# Side-chain swaps in a minibinder against a phosphoesterase

The target is a phosphoesterase from the Microgenomates group, or possibly one domain of it.

Target sequence: MKVLVISDTHGNINMIRHVLGFAKSQNMEAIFHCGDFSTAQDVSEVLRAGLPLYAITGNADEARYNDIWNLLTSNSATACAPDILEFTLDGKKIVMVHQPGKVREQIASGEYDAVFHGHLHLGARVEYYDQTLVVNPGALGNTTKPSFAVYDTVTNSAELIEIPL

Starting binder: MFFFFPDMKSSDLSKSQRKFLKIFLRRLAKVLREQGLTADAAFVESLLKKKDRSAEEFKALREAYKKLAPSGLAYAVAMSAYREYKSQ

Computed backbone of the complex, before any changes:
Amino acid sequence: MKVLVISDTHGNINMIRHVLGFAKSQNMEAIFHCGDFSTAQDVSEVLRAGLPLYAITGNADEARYNDIWNLLTSNSATACAPDILEFTLDGKKIVMVHQPGKVREQIASGEYDAVFHGHLHLGARVEYYDQTLVVNPGALGNTTKPSFAVYDTVTNSAELIEIPL
Amino acid sequence: MFFFFPDMKSSDLSKSQRKFLKIFLRRLAKVLREQGLTADAAFVESLLKKKDRSAEEFKALREAYKKLAPSGLAYAVAMSAYREYKSQ
């Protein structure tokens, strides 16, 4: 399946809408959000796609944790955690975190097929550490270089897509 | 760790996820009972006694949990369970 991978949206609703339009045009089947929504509106906007959502919270969510958490947990098609989310999707073992330093052991272990993170707005990357895919989709808000990723569960690969300003 | 996977059943949970779930269910039942939601508390307590839970039971658990959202206690329960899990 094809998955939209976004992070660090920081209240940029127009950018969220832009990438959700792209996901719809490409018939994507799920969304990963690697944290730092910053507002409840970010969450509600992502949920309007009507796709399964896998999400974590980041540091910028702290001021609105209650509202953000309540929206994330109100939807039966949403899997979420406050710090580290581990799950299996289409036979791939995945871990999602906001800060990449928290999963150094998971990357080194070879236990996971893919690791998704955020936090580093200018640190967008698609890399392999041994057999483990590591993706930072980059930020959609609070950045001069907005980007997102498309993850393919069949090939365990991702494509980084920069959005022209 | 995780919260509320769609169509998840207990047999799909890792050892660490099962450990977290027990902590979460215990703390959730306590708060539900303190809030006077005794039927919901009894339901959550019944889940603690099970080895495996169905996808339908996880959906019902999510509905019971959501009743704490207006009071702000939903987040407090999740964070207290997470902090207890991390301390072990």

However plausible they seem, all structures and binding effects here are computed, not measured.

## Trial 1: Phe3 to Arg

Q: The binder's loop residue Phe3 rests against target Trp69, Cys80 and Pro82, with a backbone hydrogen bond to Cys80. How would Arg change predicted engagement?

A: It weakens engagement, and no reliable pose emerges. A charged side chain probably suits this nonpolar patch poorly. The starting binder remains the parent sequence, the best so far.

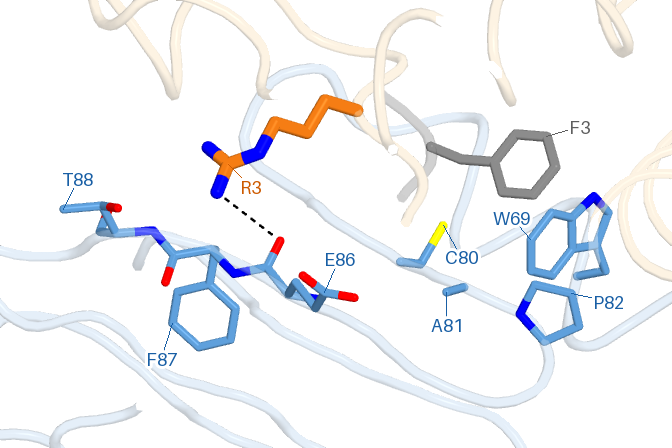
Phe3 to Arg near target Trp69, Cys80 and Pro82, with the old side chain gray, the new one orange and target residues blue. Dashes in these pictures mark polar contacts in a single prediction; the text follows the consensus of the predictions, so the two can differ.

## Trial 2: Arg53 to Tyr, Ser80 to Ala

Q: Neither the binder's loop residue Arg53 nor Ser80 in helix 4 keeps steady contact with the target. Do Tyr and Ala strengthen or weaken the modelled complex?

A: They do neither appreciably, and are dropped. Both new residues also lack lasting contacts, which may explain the tie, although binder Phe5 loses touch with target Leu85.

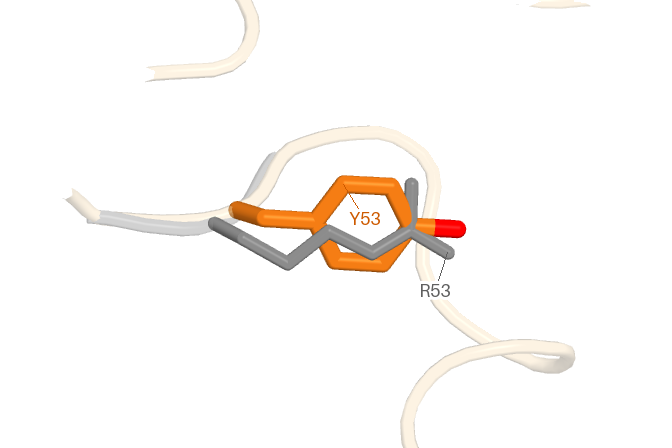
Arg53 to Tyr, with no target residue near enough to draw.

## Trial 3: Phe3 to Val, Tyr75 to Arg

Q: Binder Phe3 covers target Trp69, Cys80 and Pro82, while binder Tyr75 in helix 4 meets target Tyr65, Asn66 and Trp69. Would Val and Arg make a better or worse predicted binder?

A: A worse one, with no dependable pose, so the parent sequence stands. Shrinking one ring and replacing the other with a charge may leave target Trp69 poorly covered, but either swap could be responsible.

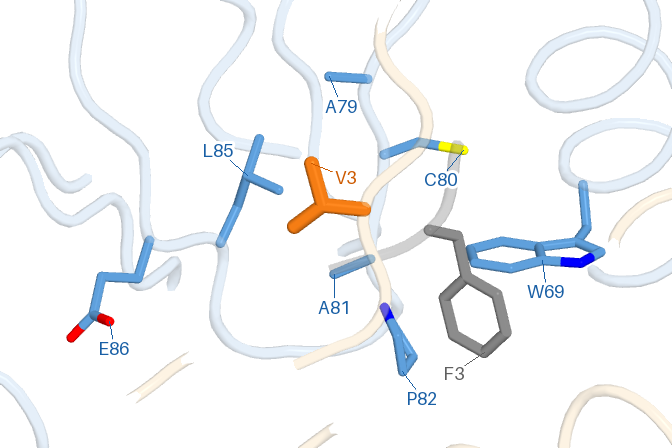
Phe3 to Val near target Trp69, Cys80 and Pro82.

## Trial 4: Tyr65 to His, Lys66 to Glu

Q: In helix 3, binder Tyr65 hydrogen-bonds to target Trp69 and leans on Thr73. Binder Lys66 lies against target Ser74 and bonds to its backbone. How would His and Glu change predicted engagement?

A: They weaken it greatly and are discarded. The model cannot place the binder confidently. His has less reach than Tyr, and Glu cannot donate to a backbone carbonyl as Lys can; either might matter.

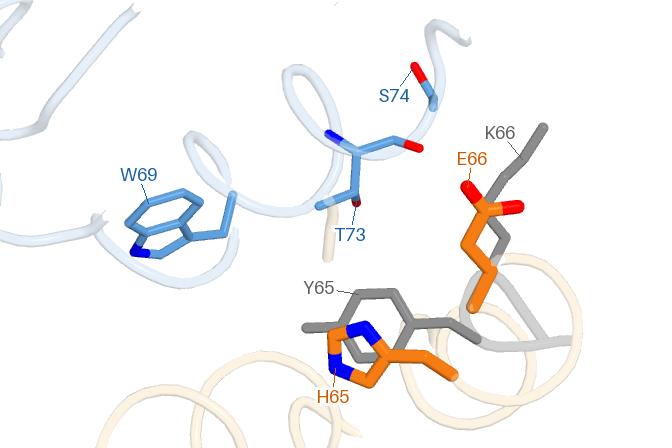
Tyr65 to His and Lys66 to Glu near target Trp69, Thr73 and Ser74.

## Trial 5: Phe3 to Glu

Q: Does putting Glu in place of binder Phe3, against target Trp69, Cys80 and Pro82, strengthen or weaken the modelled complex?

A: It weakens it, leaving the pose uncertain, so Phe stays. Both charges fare poorly here, suggesting that the patch favors a large nonpolar side chain.

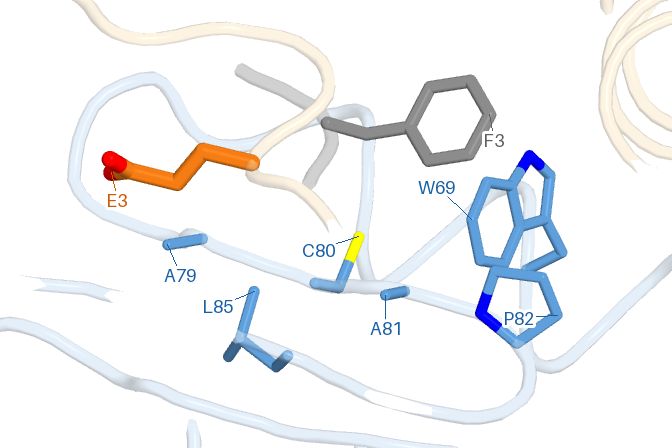
Phe3 to Glu near target Trp69, Cys80 and Pro82.

## Trial 6: Pro6 to Gly, Ser87 to Lys

Q: Binder Pro6, in a loop, touches target Ala77, while binder Ser87 in helix 4 has no steady partner. Would Gly and Lys make a better or worse predicted binder?

A: Neither; it stays comparable, and the parent sequence is kept. Gly6 makes a backbone hydrogen bond with target Ser76, Lys87 finds no partner, and binder Lys86 forms a salt bridge with target Asp83. Losses may offset these gains: binder Phe3 gives up target Trp69 and its bond to Cys80, and binder Arg62 its bond to target Thr73.

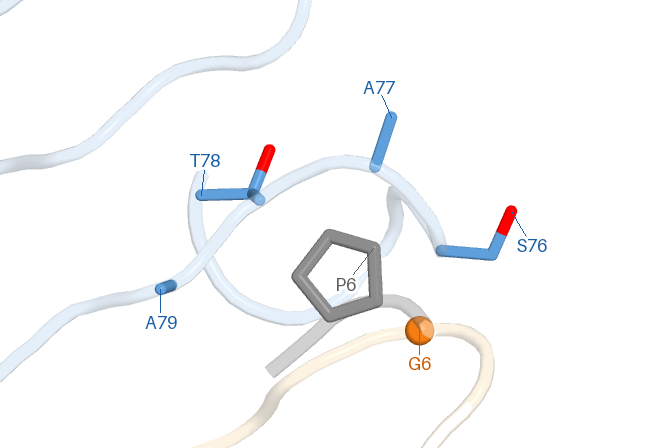
Pro6 to Gly near target Ser76 and Ala77.

## Trial 7: Ala69 to Lys, Tyr82 to Lys

Q: Binder Ala69 in helix 3 touches target Asn70 and bonds to it through its own backbone. Binder Tyr82 in helix 4 lies against target Pro82 and Asp83, hydrogen-bonding to the latter. How would Lys at both positions change predicted engagement?

A: It weakens sharply, with no trustworthy pose, and both swaps are dropped. Flexible, charged chains may fit these sites poorly despite the nearby acid, but their effects cannot be separated.

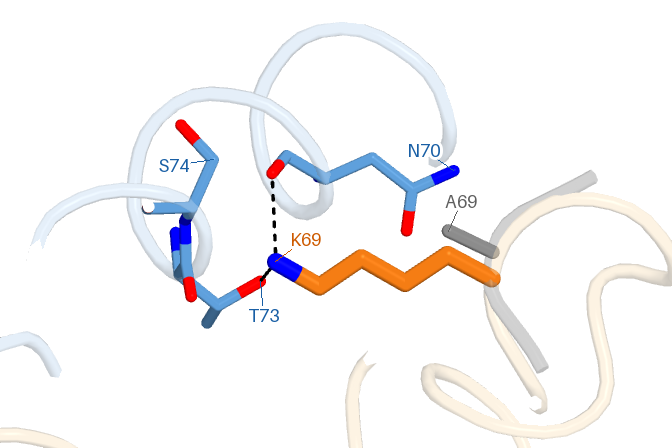
Ala69 to Lys near target Asn70, Thr73 and Ser74.

## Trial 8: Ala69 to His

Q: Binder Ala69 reaches only target Asn70. Does His strengthen or weaken the modelled complex?

A: It strengthens it and joins the parent sequence. His69 keeps the Asn70 contacts, extends to target Thr73 and Ser74, and hydrogen-bonds to Thr73. A compact polar ring appears to suit this polar helix face.

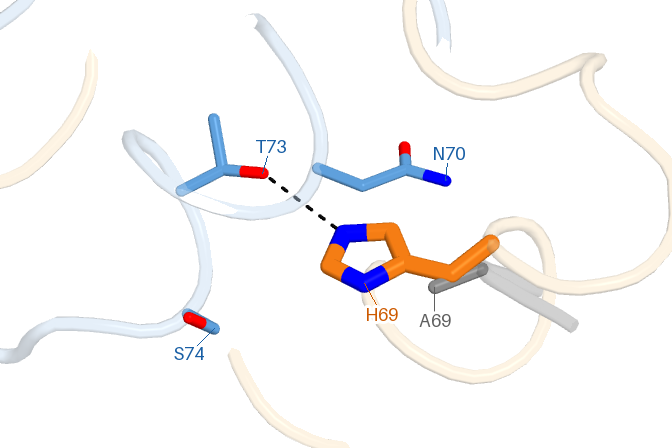
Ala69 to His near target Asn70, Thr73 and Ser74.

## Trial 9: His69 to Leu

Q: Binder His69 spans target Asn70, Thr73 and Ser74. Would Leu make a better or worse predicted binder?

A: A worse one, so His stays. Leu69 holds Asn70 and Ser74 but loses Thr73, as does binder Phe4. Bulk alone seems insufficient, since Leu lacks a side-chain hydrogen-bonding group.

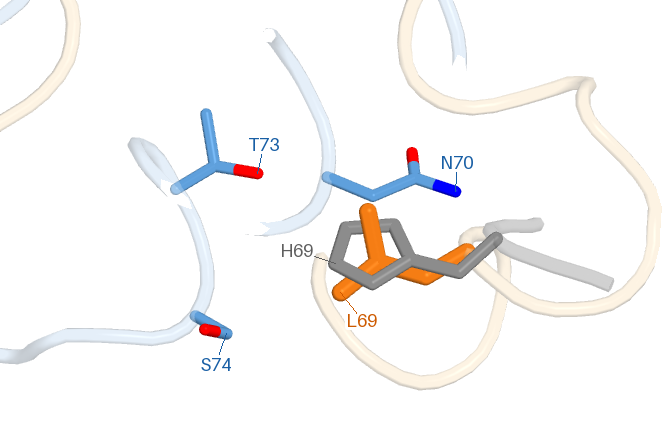
His69 to Leu near target Asn70, Thr73 and Ser74.

## Trial 10: Pro6 to Ser, Tyr82 to Trp

Q: Binder Pro6 now touches target Ser76 and Ala77, and binder Tyr82 touches and hydrogen-bonds to target Asp83. How would Ser and Trp change predicted engagement?

A: They leave it about unchanged and are not kept. Ser6 bonds backbone to backbone with target Thr78, while Trp82 preserves the Asp83 contacts and adds target Ile84. Perhaps in balance, binder Met1 loses its bonding to target Glu86, and binder Phe5 leaves target Phe87.

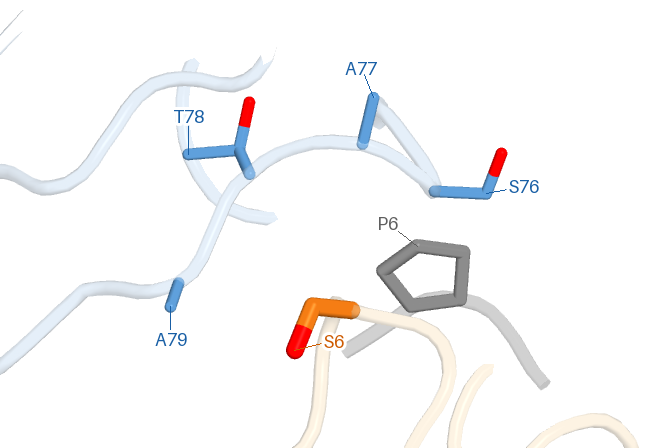
Pro6 to Ser near target Ser76, Ala77 and Thr78.

## Trial 11: Ser16 to Arg, Tyr75 to Leu

Q: Binder Ser16 in helix 1 has no steady contact, while binder Tyr75 meets target Tyr65, Trp69 and Pro82. Do Arg and Leu strengthen or weaken the modelled complex?

A: They strengthen it, and both are carried forward. Arg16 forms salt bridges with target Glu86 and Glu111 and a hydrogen bond to Tyr112. Leu75 nestles against target Tyr65, Asn66 and Trp69, and binder Met79 gains target Tyr65. Binder Met1 loses some bonding to target Glu86, and binder Phe4 leaves target Thr73. Charge pairing plausibly helps, though neither swap is tested alone.

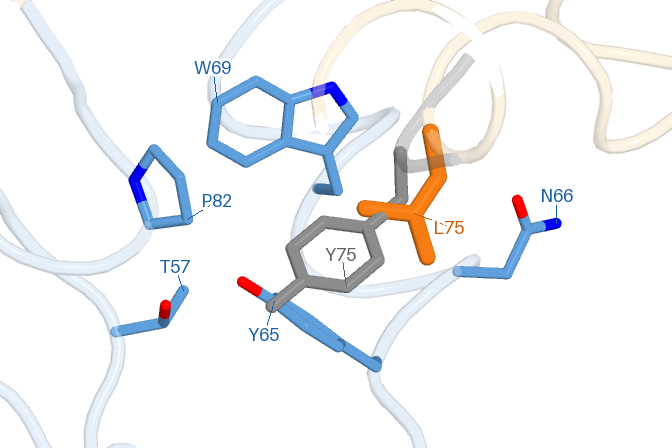
Tyr75 to Leu near target Tyr65, Asn66, Trp69 and Pro82.

## Trial 12: Pro6 to Val, Arg16 to Ser

Q: Binder Pro6 touches target Ala77, and binder Arg16 engages target Glu86, Glu111 and Tyr112. Would Val and Ser make a better or worse predicted binder?

A: A worse one, so the parent sequence stands. Val6 touches target Ser76 and binder Phe4 regains target Thr73, but Ser16 holds nothing. The lost salt bridges are the likelier cause, although Val6 may contribute.

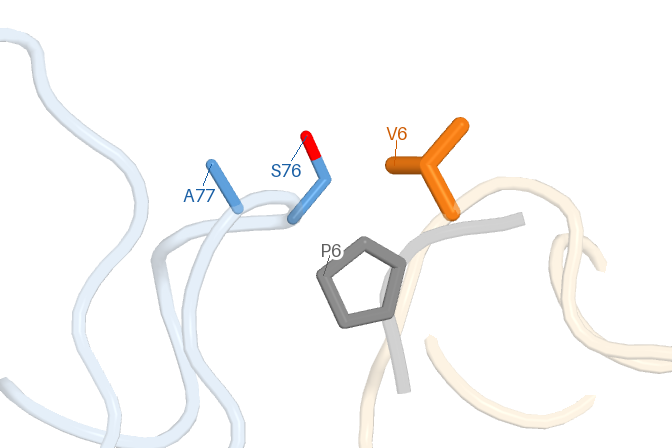
Pro6 to Val near target Ser76 and Ala77, with the old binder laid onto the new pose.

## Trial 13: Asp7 to Asn, Ser87 to Ala

Q: Neither the binder's loop residue Asp7 nor its Ser87 has a lasting target contact. How would Asn and Ala change predicted engagement?

A: They strengthen it, and both enter the parent sequence. Neither gains a steady partner, so contacts do not explain the result. Removing a negative charge or favoring the helix with Ala might help.

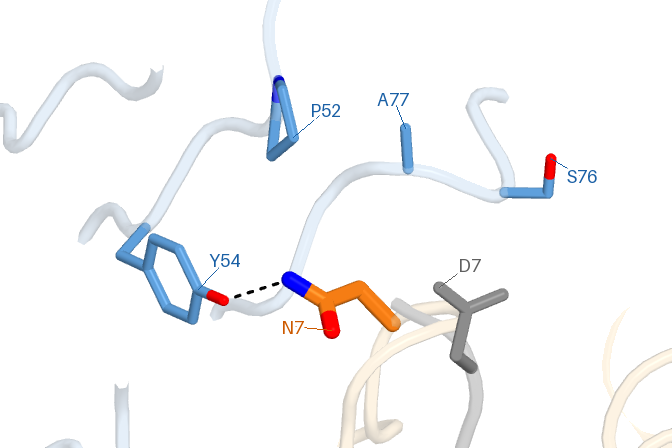
Asp7 to Asn near target Pro52, Tyr54, Ser76 and Ala77, with the old binder laid onto the new pose.

## Trial 14: Ala64 to Ser

Q: Binder Ala64 in helix 3 makes no steady target contact. Does Ser strengthen or weaken the modelled complex?

A: It strengthens it and is kept. Ser64 has no target partner either, but binder Pro6 now reaches target Tyr54. The effect may be indirect, and its cause is unclear.

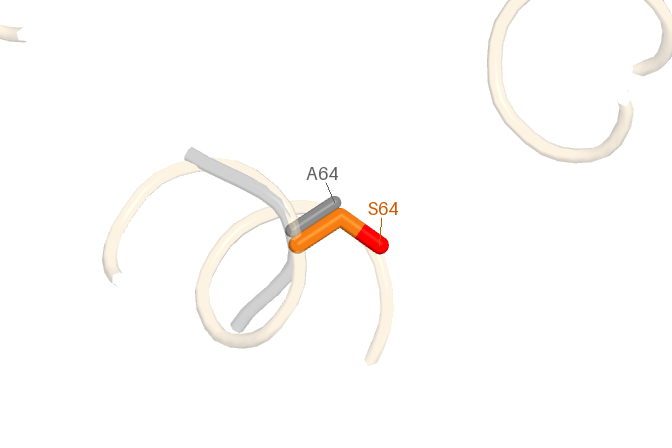
Ala64 to Ser, with no target residue near enough to draw.

## Trial 15: Arg62 to Asn

Q: Binder Arg62 in helix 3 hydrogen-bonds to the backbone of target Asn75 and Thr78 and lies against Asn75 and Ser76. Would Asn make a better or worse predicted binder?

A: A far worse one, so Arg stays. Asn62 bonds only to the backbone of target Thr73. Binder Pro6 also loses target Tyr54, and binder Tyr82 loses target Pro82. Asn is probably too short to anchor this loop.

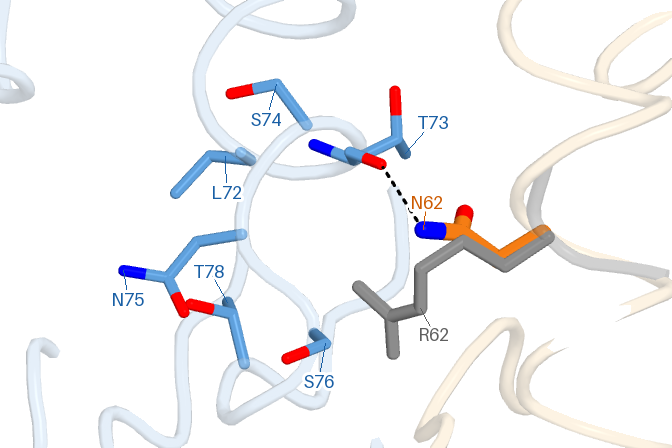
Arg62 to Asn near target Thr73, Asn75, Ser76 and Thr78.

## The resulting design

The best design comes from trial 14 and carries Asp7 to Asn, Ser16 to Arg, Ala64 to Ser, Ala69 to His, Tyr75 to Leu and Ser87 to Ala. It is predicted to bind far better than the start, with a confidently modelled interface.

Final binder: MFFFFPNMKSSDLSKRQRKFLKIFLRRLAKVLREQGLTADAAFVESLLKKKDRSAEEFKALRESYKKLHPSGLALAVAMSAYREYKAQ

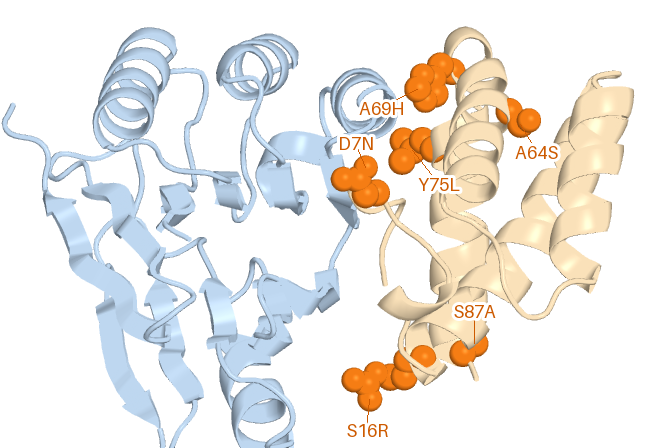
The final complex, with the target pale blue, the binder pale orange and side chains that differ from the start as orange spheres.

## What this target wants

The predictions favor nonpolar cover around target Trp69 and Pro82, supplied by binder Phe3, Leu75, Ala78 and Met79. Alongside, binder Met1 and Phe3 bond to the target's strand backbone, and binder Phe5 covers target Ala79 and Phe87.

The polar surfaces appear to need hydrogen-bonding side chains with enough reach: binder Arg62 for the backbone at target Asn75 and Thr78, and binder His69 for target Thr73. Paired swaps less firmly support Arg16 facing target Glu86 and Glu111, Tyr65 and Lys66 along the target helix, and an aromatic hydrogen-bond donor at binder position 82 beside target Asp83.

On the binder, the predictions argue against either charge at position 3, shortening Arg62 to Asn, and replacing His69 with nonpolar Leu.